# Shaping a nanobody interface against an HPt domain-containing protein

The starting design is a nanobody (VHH) of 126 residues, modelled against an HPt domain-containing protein from the TACK group of archaea. All structures and binding effects described here are computational predictions, and none comes from experiment.

Target sequence: MSLVSKKETEEFLETLFRNRLTEAERILQQLTEKYPEDSRYLHALRGIYLSYVGEDKDSLLHTIYTNEIHRKNIRKIAEHFKTLEGLLGLNDRFFQAWQTVLSLVDKLPEPQKIKPQQTSYT

Starting nanobody: QVQLVESGGGLVQAGGSLRLSCAASGNIDSIYIVGWYRQTPGSQRELVATILRDANTDAGNTNYVDSVKGRFTISGDNAKNTVYLQMSSLKPEDTAVYYCNLGLLDLDHARFEKYWGQGTQVTVSS

The two are predicted to dock like this:
Amino acid sequence: MSLVSKKETEEFLETLFRNRLTEAERILQQLTEKYPEDSRYLHALRGIYLSYVGEDKDSLLHTIYTNEIHRKNIRKIAEHFKTLEGLLGLNDRFFQAWQTVLSLVDKLPEPQKIKPQQTSYT
Amino acid sequence: QVQLVESGGGLVQAGGSLRLSCAASGNIDSIYIVGWYRQTPGSQRELVATILRDANTDAGNTNYVDSVKGRFTISGDNAKNTVYLQMSSLKPEDTAVYYCNLGLLDLDHARFEKYWGQGTQVTVSS
């Protein structure tokens, strides 16, 4: 079974966060054609694309990149996804995609369409 | 589907303590995040503290904005469907309406279903 790689995931996210929306969508289509059996992983990536473009403030992506859960909560959220995957079933590619996405946060550019909430502690 | 009721606000002198409660009614059977926010007239709601919880374990991960670190503690009690904000060493600048926000993680859509309480007033006199 051929699976979407971390490098391909990083390329998609970097393209999306730099606001290259047409190219990001093209990458998703190409991955879908290349990996027809990795549908749960691609469902996660497509959900990220749609929530980014639509500026969905209730999405996990938006919640991660605001000040309330950005850098301070990312490792804690990843730990909860890993624990939940173990409780609900192993090898669910949707949860693995999110673990991969969370592992890339420190390497990715700041998303251009998502602005952190202003906080009073700086 | 889920309703939140905050309680525990009131008038307190500077240096004092209050404990806010956020009680949820309804089903909570997944990962959820509870945030306490506060708002003064003419301003947007601002985050105070968060706790990420799982209905199936006792583990909770907390985060605080710097202005309340060391003074405020967020905690939860799954048996009571309640999250608390223990506030100590209160300052006049902590005066605000405090709201709890509960986000239930929808795993299949990677989205939070968010619910807000009506708010509870905290007033800290000098």

Residues are numbered sequentially along each chain, without an antibody numbering scheme.

The nanobody sits mainly on its CDR3. Binder A110 and F112 form backbone hydrogen bonds with target L60 and D58, respectively, and their side chains meet target L60, T63 and W98. Binder R111 forms salt bridges with target D56 and D58, K114 pairs with target D58, and L107 rests against target L84. From CDR1, I31 and I33 touch target H80 and I69.

Each variant is built from, and compared with, the best design so far, called the incumbent.

## 1. K114R

In CDR3, binder K114 lies against target D58 and forms a salt bridge with it. Against the incumbent, K114R gives stronger predicted binding and is carried forward.

The arginine bridges both D58 and E68 of the target, probably because its broad guanidinium group can serve carboxylates on either side. Binder framework residues also engage: Y37 hydrogen-bonds to target E68, and Y37 and R45 meet target Y121.

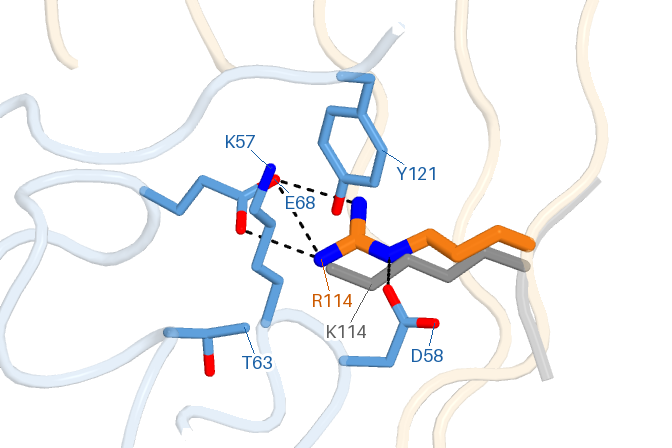
K114R is shown near target D58, E68 and Y121, with the old side chain gray, the new one orange and target residues blue. These views use one predicted model apiece and draw its polar contacts as dashes; a bond that most other predictions lack is treated as absent in the text.

## 2. I33L/L107P

Binder I33, in CDR1, now touches target E68, while L107, in CDR3, covers the helical target residues H80, F81 and L84. Next to the incumbent, the I33L/L107P variant is predicted to bind better, and both substitutions stay.

L33 reaches target I69 as well as E68, and P107 keeps target F81 and L84. Binder I31, Q44 and L52 gain contacts with target K76, S120 and I77, respectively. Leucine may fit better and proline may stiffen the loop, but their contributions cannot be separated.

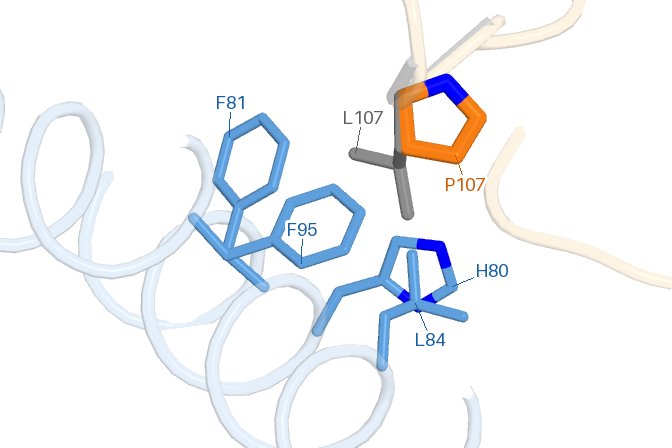
L107P is shown beside target H80, F81, L84 and F95.

## 3. I31E

Binder I31, in CDR1, lies against target K76 and H80. Put simply, I31E is expected to make the nanobody hold the target less tightly, so isoleucine stays.

The glutamate keeps target H80 but loses K76, forming no salt bridge despite the opposite charges. This patch of helix seems to prefer a nonpolar partner, which can lie along the hydrocarbon stem of the lysine.

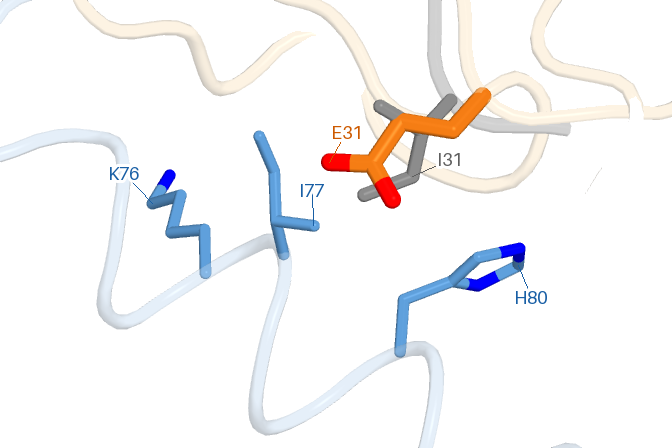
I31E is shown beside target K76, I77 and H80.

## 4. T50N/F112Y

Binder T50, in CDR2, touches target E68 and hydrogen-bonds to its backbone. Binder F112 nestles among target L60, T63 and I69. With T50N/F112Y included, the nanobody is predicted to underperform the incumbent, and the pair is dropped.

N50 keeps the hydrogen bond but loses the packing, and the bond from binder Q44 to target S120 disappears. Y112 retains the contacts of phenylalanine. Its hydroxyl may be costly in a largely nonpolar site, although either substitution could be responsible.

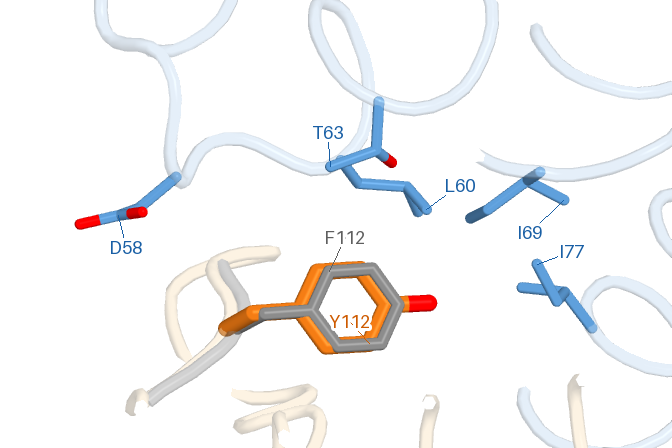
F112Y is shown among target D58, L60, T63, I69 and I77.

## 5. L52M

Binder L52, in CDR2, rests against target N73 and I77. Given L52M, predicted binding stays about level, and the incumbent keeps its leucine.

Methionine preserves these contacts and extends to target I69. The position appears to accept either nonpolar side chain, with the extra reach perhaps offset by the cost of ordering a more flexible one.

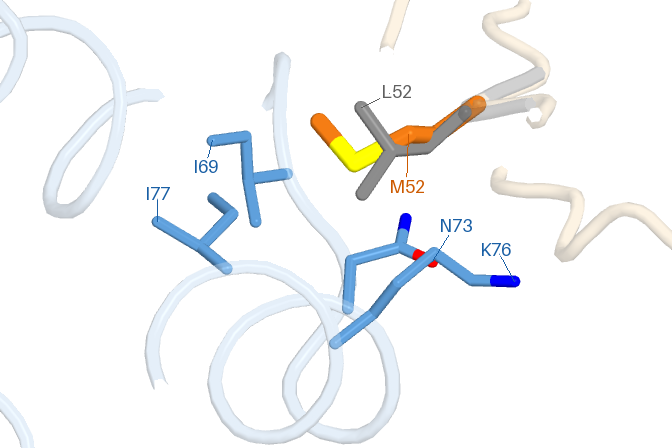
L52M is shown near target I69, N73, K76 and I77.

## 6. R111K/R114G

In CDR3, binder R111 forms salt bridges with target D56 and D58. Binder R114 bridges target D58 and E68 and hydrogen-bonds to target T63. With R111K/R114G introduced, predicted affinity falls steeply, and the variant is discarded.

The complex cannot be modelled reliably, so its contacts are unknown. Glycine removes a charged side chain outright, and lysine offers fewer hydrogen-bonding directions than arginine. Together they plausibly loosen the hold on the target's acidic loops.

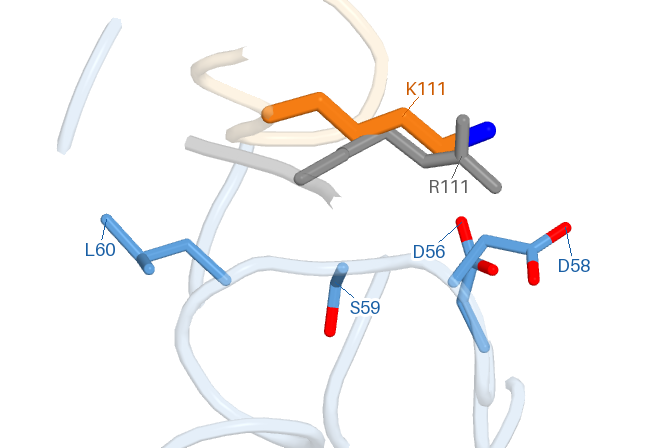
R111K is shown with target D56, D58, S59 and L60.

## 7. T50Y/P107V

Binder T50 holds the backbone of target E68, and binder P107 sits against target F81 and L84. Compared with the incumbent, T50Y/P107V gives far weaker predicted binding and is not kept.

Y50 hydrogen-bonds along the target backbone from N67 to H70, and V107 adds target F95. These richer contacts do not explain the loss. Strain from the bulky tyrosine or a looser CDR3 without proline are both possible.

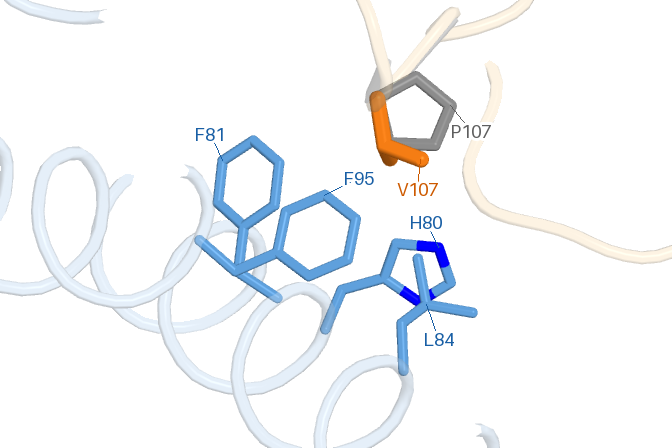
P107V is shown beside target H80, F81, L84 and F95.

## 8. I31V/F112V

Binder I31 touches target K76 and H80, while binder F112 spans target L60, T63 and I69. Next to the incumbent, the I31V/F112V variant is predicted to bind much worse, and it is set aside.

V31 loses target K76. V112 keeps its backbone bond to target D58, but its side chain reaches only T63. Binder L105 moves against target L60, while binder Q44 leaves target S120. Both valines are probably too short for their sites.

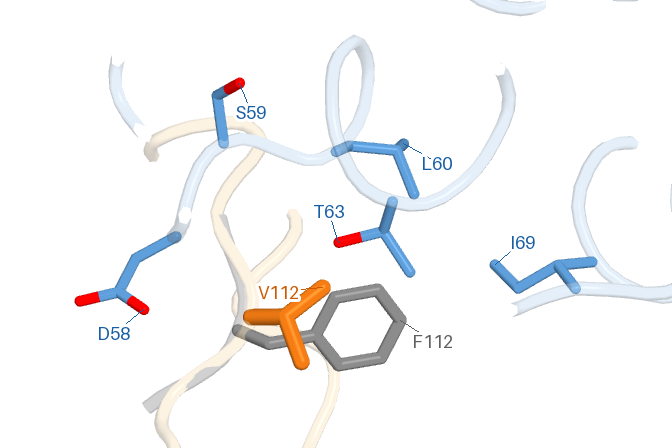
F112V is shown among target D58, L60, T63 and I69.

## 9. L33Y/A110D

Binder L33 contacts target E68 and I69. Binder A110 bonds to the backbone of target L60 and points its methyl group at target W98. L33Y/A110D is expected to make the nanobody grip far less tightly, so neither substitution stays.

Y33 only grazes target E68. D110 keeps the backbone bond but places a carboxylate against target F94 and W98, where shedding water is probably costly. CDR3 also rearranges, with H109 taking over target F81 and L84 from P107. Either substitution could contribute to the loss.

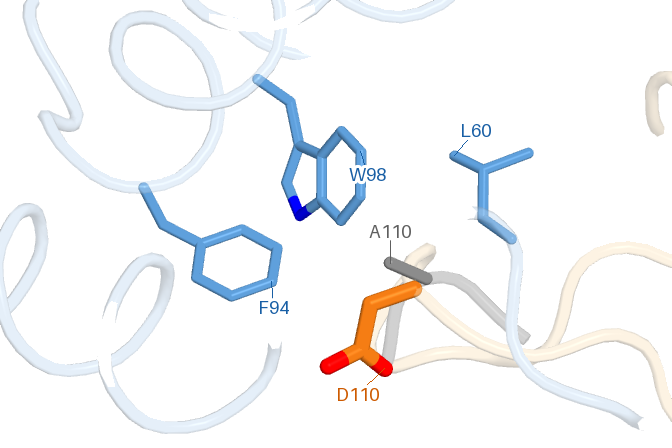
A110D is shown beside target L60, F94 and W98.

## 10. T50Q/R111E

Binder T50 engages target E68, and binder R111 pairs with target D56 and D58. As long as it carries T50Q/R111E, the nanobody is predicted to trail the incumbent by a wide margin, and the variant is dropped.

No dependable binding geometry emerges. Repulsion between the new glutamate and the target aspartates is a likely cause, although the glutamine's share is unknown.

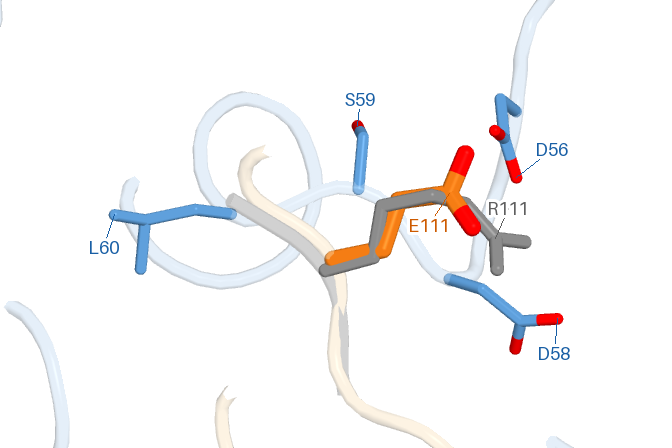
R111E is shown with target D56, D58, S59 and L60.

## 11. S30G/D108E

Binder S30, in CDR1, has no consistent target contact, and D108, in CDR3, only brushes target F94 and F95. Given S30G/D108E, predicted binding rises, and this variant becomes the incumbent.

G30 lightly touches target H80, and E108 comes just within reach of target R40. The longer acid may feel that positive charge, and glycine may relax CDR1, but such faint contacts do not establish a cause.

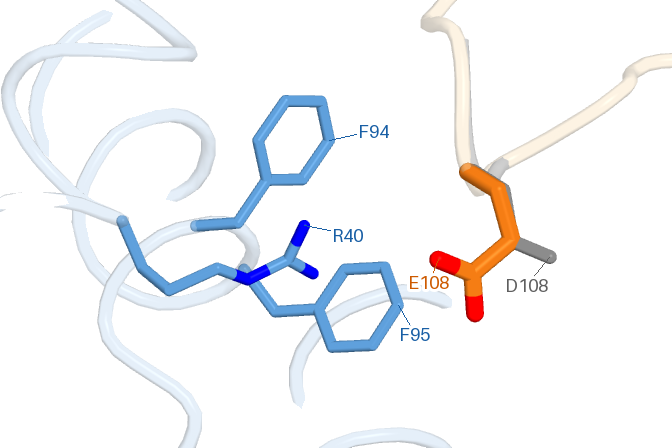
D108E is shown near target R40, F94 and F95.

## 12. R111Y

Binder R111 bridges target D56 and D58 and lies against target S59. With R111Y introduced, computed affinity falls, so arginine stays.

The tyrosine merely skims target D58, S59 and L60, and the salt bridges are gone. Because this substitution is made alone, it ties the loss to position 111 and suggests that bulk cannot replace charge pairing there.

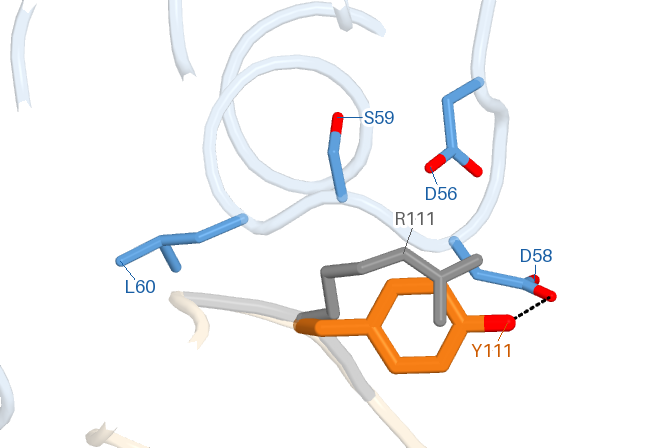
R111Y is shown with target D56, D58, S59 and L60.

## 13. I31L/D58N/H109L

Binder I31 touches target K76 and H80. The binder's own D58, in CDR2, and H109, in CDR3, make no lasting target contact. Against the incumbent, I31L/D58N/H109L gives stronger predicted binding, and all three substitutions are adopted.

L31 adds target I77, while binder P107 loses target F81. Binder N58 and L109 remain out of steady contact. Better coverage of the helix by leucine is a plausible reason, but indirect effects from the other substitutions cannot be excluded.

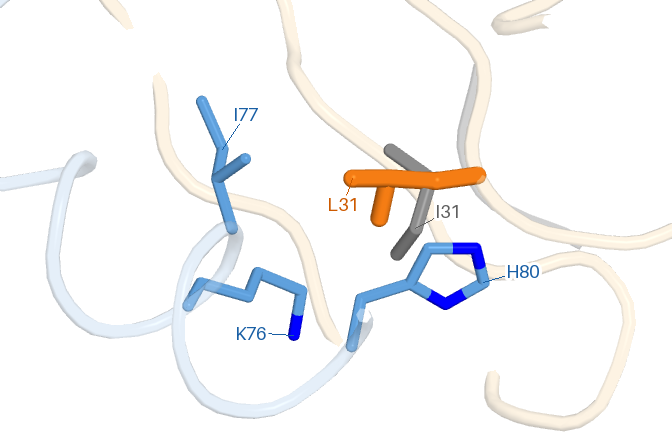
I31L is shown beside target K76, I77 and H80.

## 14. E108D/A110P/R111E

In the incumbent, binder E108 now forms a salt bridge with target R40. Binder A110 bonds to the backbone of target L60, and R111 pairs with target D56 and D58. Next to that design, the E108D/A110P/R111E variant is predicted to bind far worse and is discarded.

The model finds no trustworthy placement. Each substitution is a possible liability: aspartate shortens the reach to target R40, proline lacks a backbone NH for hydrogen bonding, and glutamate faces like charges.

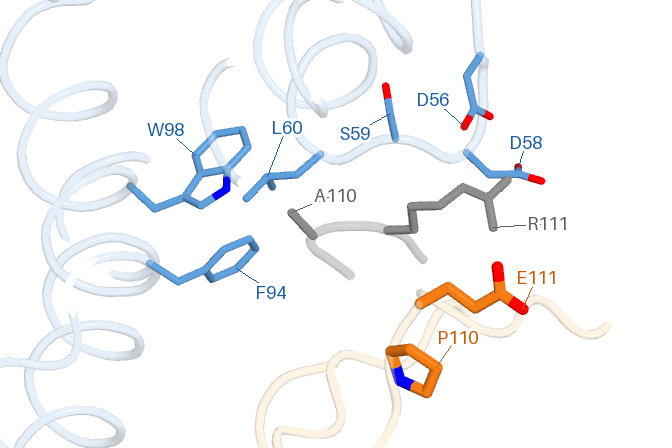
R111E and A110P are laid onto the earlier design's pose, near target D56, D58, L60, F94 and W98.

## 15. R111I/R114P

Binder R111 and R114 together engage target D56, D58 and E68, and R114 also hydrogen-bonds to target Y121. Put simply, R111I/R114P is expected to loosen the nanobody's hold greatly, and both arginines stay.

The position of the nanobody on the target becomes uncertain. Neither new side chain can form a salt bridge, which probably leaves the acidic loops without partners, and proline may also distort CDR3.

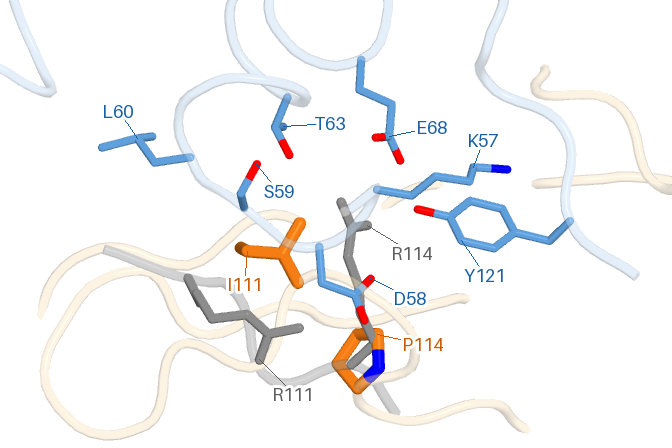
R111I and R114P are laid onto the earlier design's pose, near target D58, S59, E68 and Y121.

## 16. G30F/F112I

Binder G30 just brushes target H80, while binder F112 fills the space among target L60, T63 and I69. With G30F/F112I included, the nanobody is predicted to fall well short of the incumbent, and the pair is not retained.

F30 settles against target H80, but I112, like valine before it, loses target L60 and I69. Binder L105 again moves toward target L60, and framework contacts with target N67, T119 and S120 disappear. The repeated pattern suggests that position 112 needs the span of a ring, although neither variant isolates it.

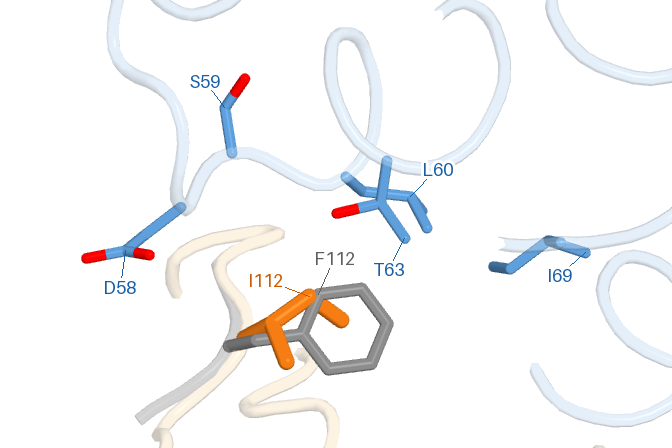
F112I is shown among target D58, L60, T63 and I69.

## 17. L52M/R114F

Binder L52 now lies against target K76 and I77, and binder R114 links target D58, E68 and Y121. Given L52M/R114F, predicted binding drops sharply, and the incumbent stands.

M52 keeps its neighbours and adds target N73. F114 touches target D58 and H70 but forms no salt bridges, and the hydrogen bonds from binder Y37 and E46 to target E68 and S120 are lost. Since L52M alone is roughly neutral in an earlier background, R114F is the likelier cause.

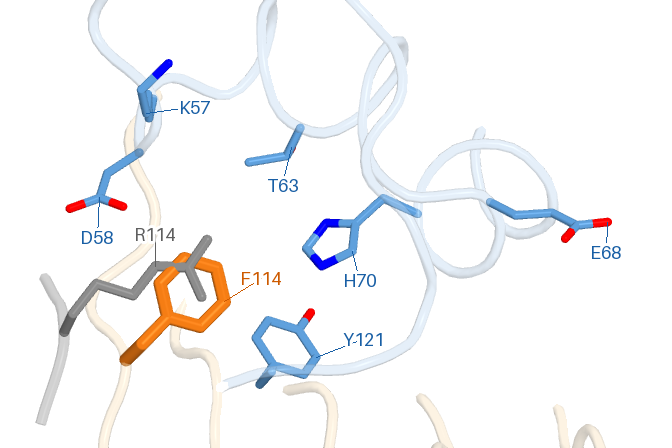
R114F is shown near target D58, E68, H70 and Y121.

## The resulting design

The best design overall is variant 13, which differs from the start by S30G/I31L/I33L/D58N/L107P/D108E/H109L/K114R. It is predicted to bind far better than the starting nanobody, and its interface is modelled with confidence.

Final nanobody: QVQLVESGGGLVQAGGSLRLSCAASGNIDGLYLVGWYRQTPGSQRELVATILRDANTNAGNTNYVDSVKGRFTISGDNAKNTVYLQMSSLKPEDTAVYYCNLGLLDPELARFERYWGQGTQVTVSS

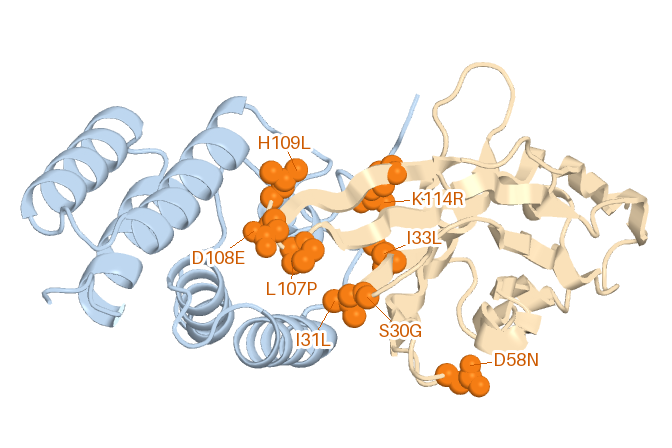
The whole final complex is shown with the target pale blue, the binder pale orange and the side chains that differ from the start as orange spheres.

## What this target wants from a binder

The predictions favor arginine at binder positions 111 and 114, facing target D56, D58 and E68. Between them, phenylalanine at 112 covers target L60, T63 and I69, and a small alanine at 110 meets target W98. Both also make backbone hydrogen bonds to the target loop.

Around this core, the favored design places nonpolar side chains at binder positions 31 and 52 against target K76 and I77, with leucine also at 33 beside target I69. Binder P107 meets target L84, E108 pairs with target R40, and T50 bonds to the backbone of target E68. Most of these preferences come from combined substitutions and are less certain. The framework contributes too, with binder Y37, Q44 to L47 and W116 together covering target T119 to Y121.

The predictions disfavor losing the positive charge at binder position 111 or 114 and placing an acid at 31. More tentatively, they disfavor aspartate or proline at 110, valine, isoleucine or tyrosine at 112, tyrosine at 33, and replacing T50. Extra contacts alone do not ensure better predicted binding: the charge, size and shape of each side chain need to suit the surface it faces.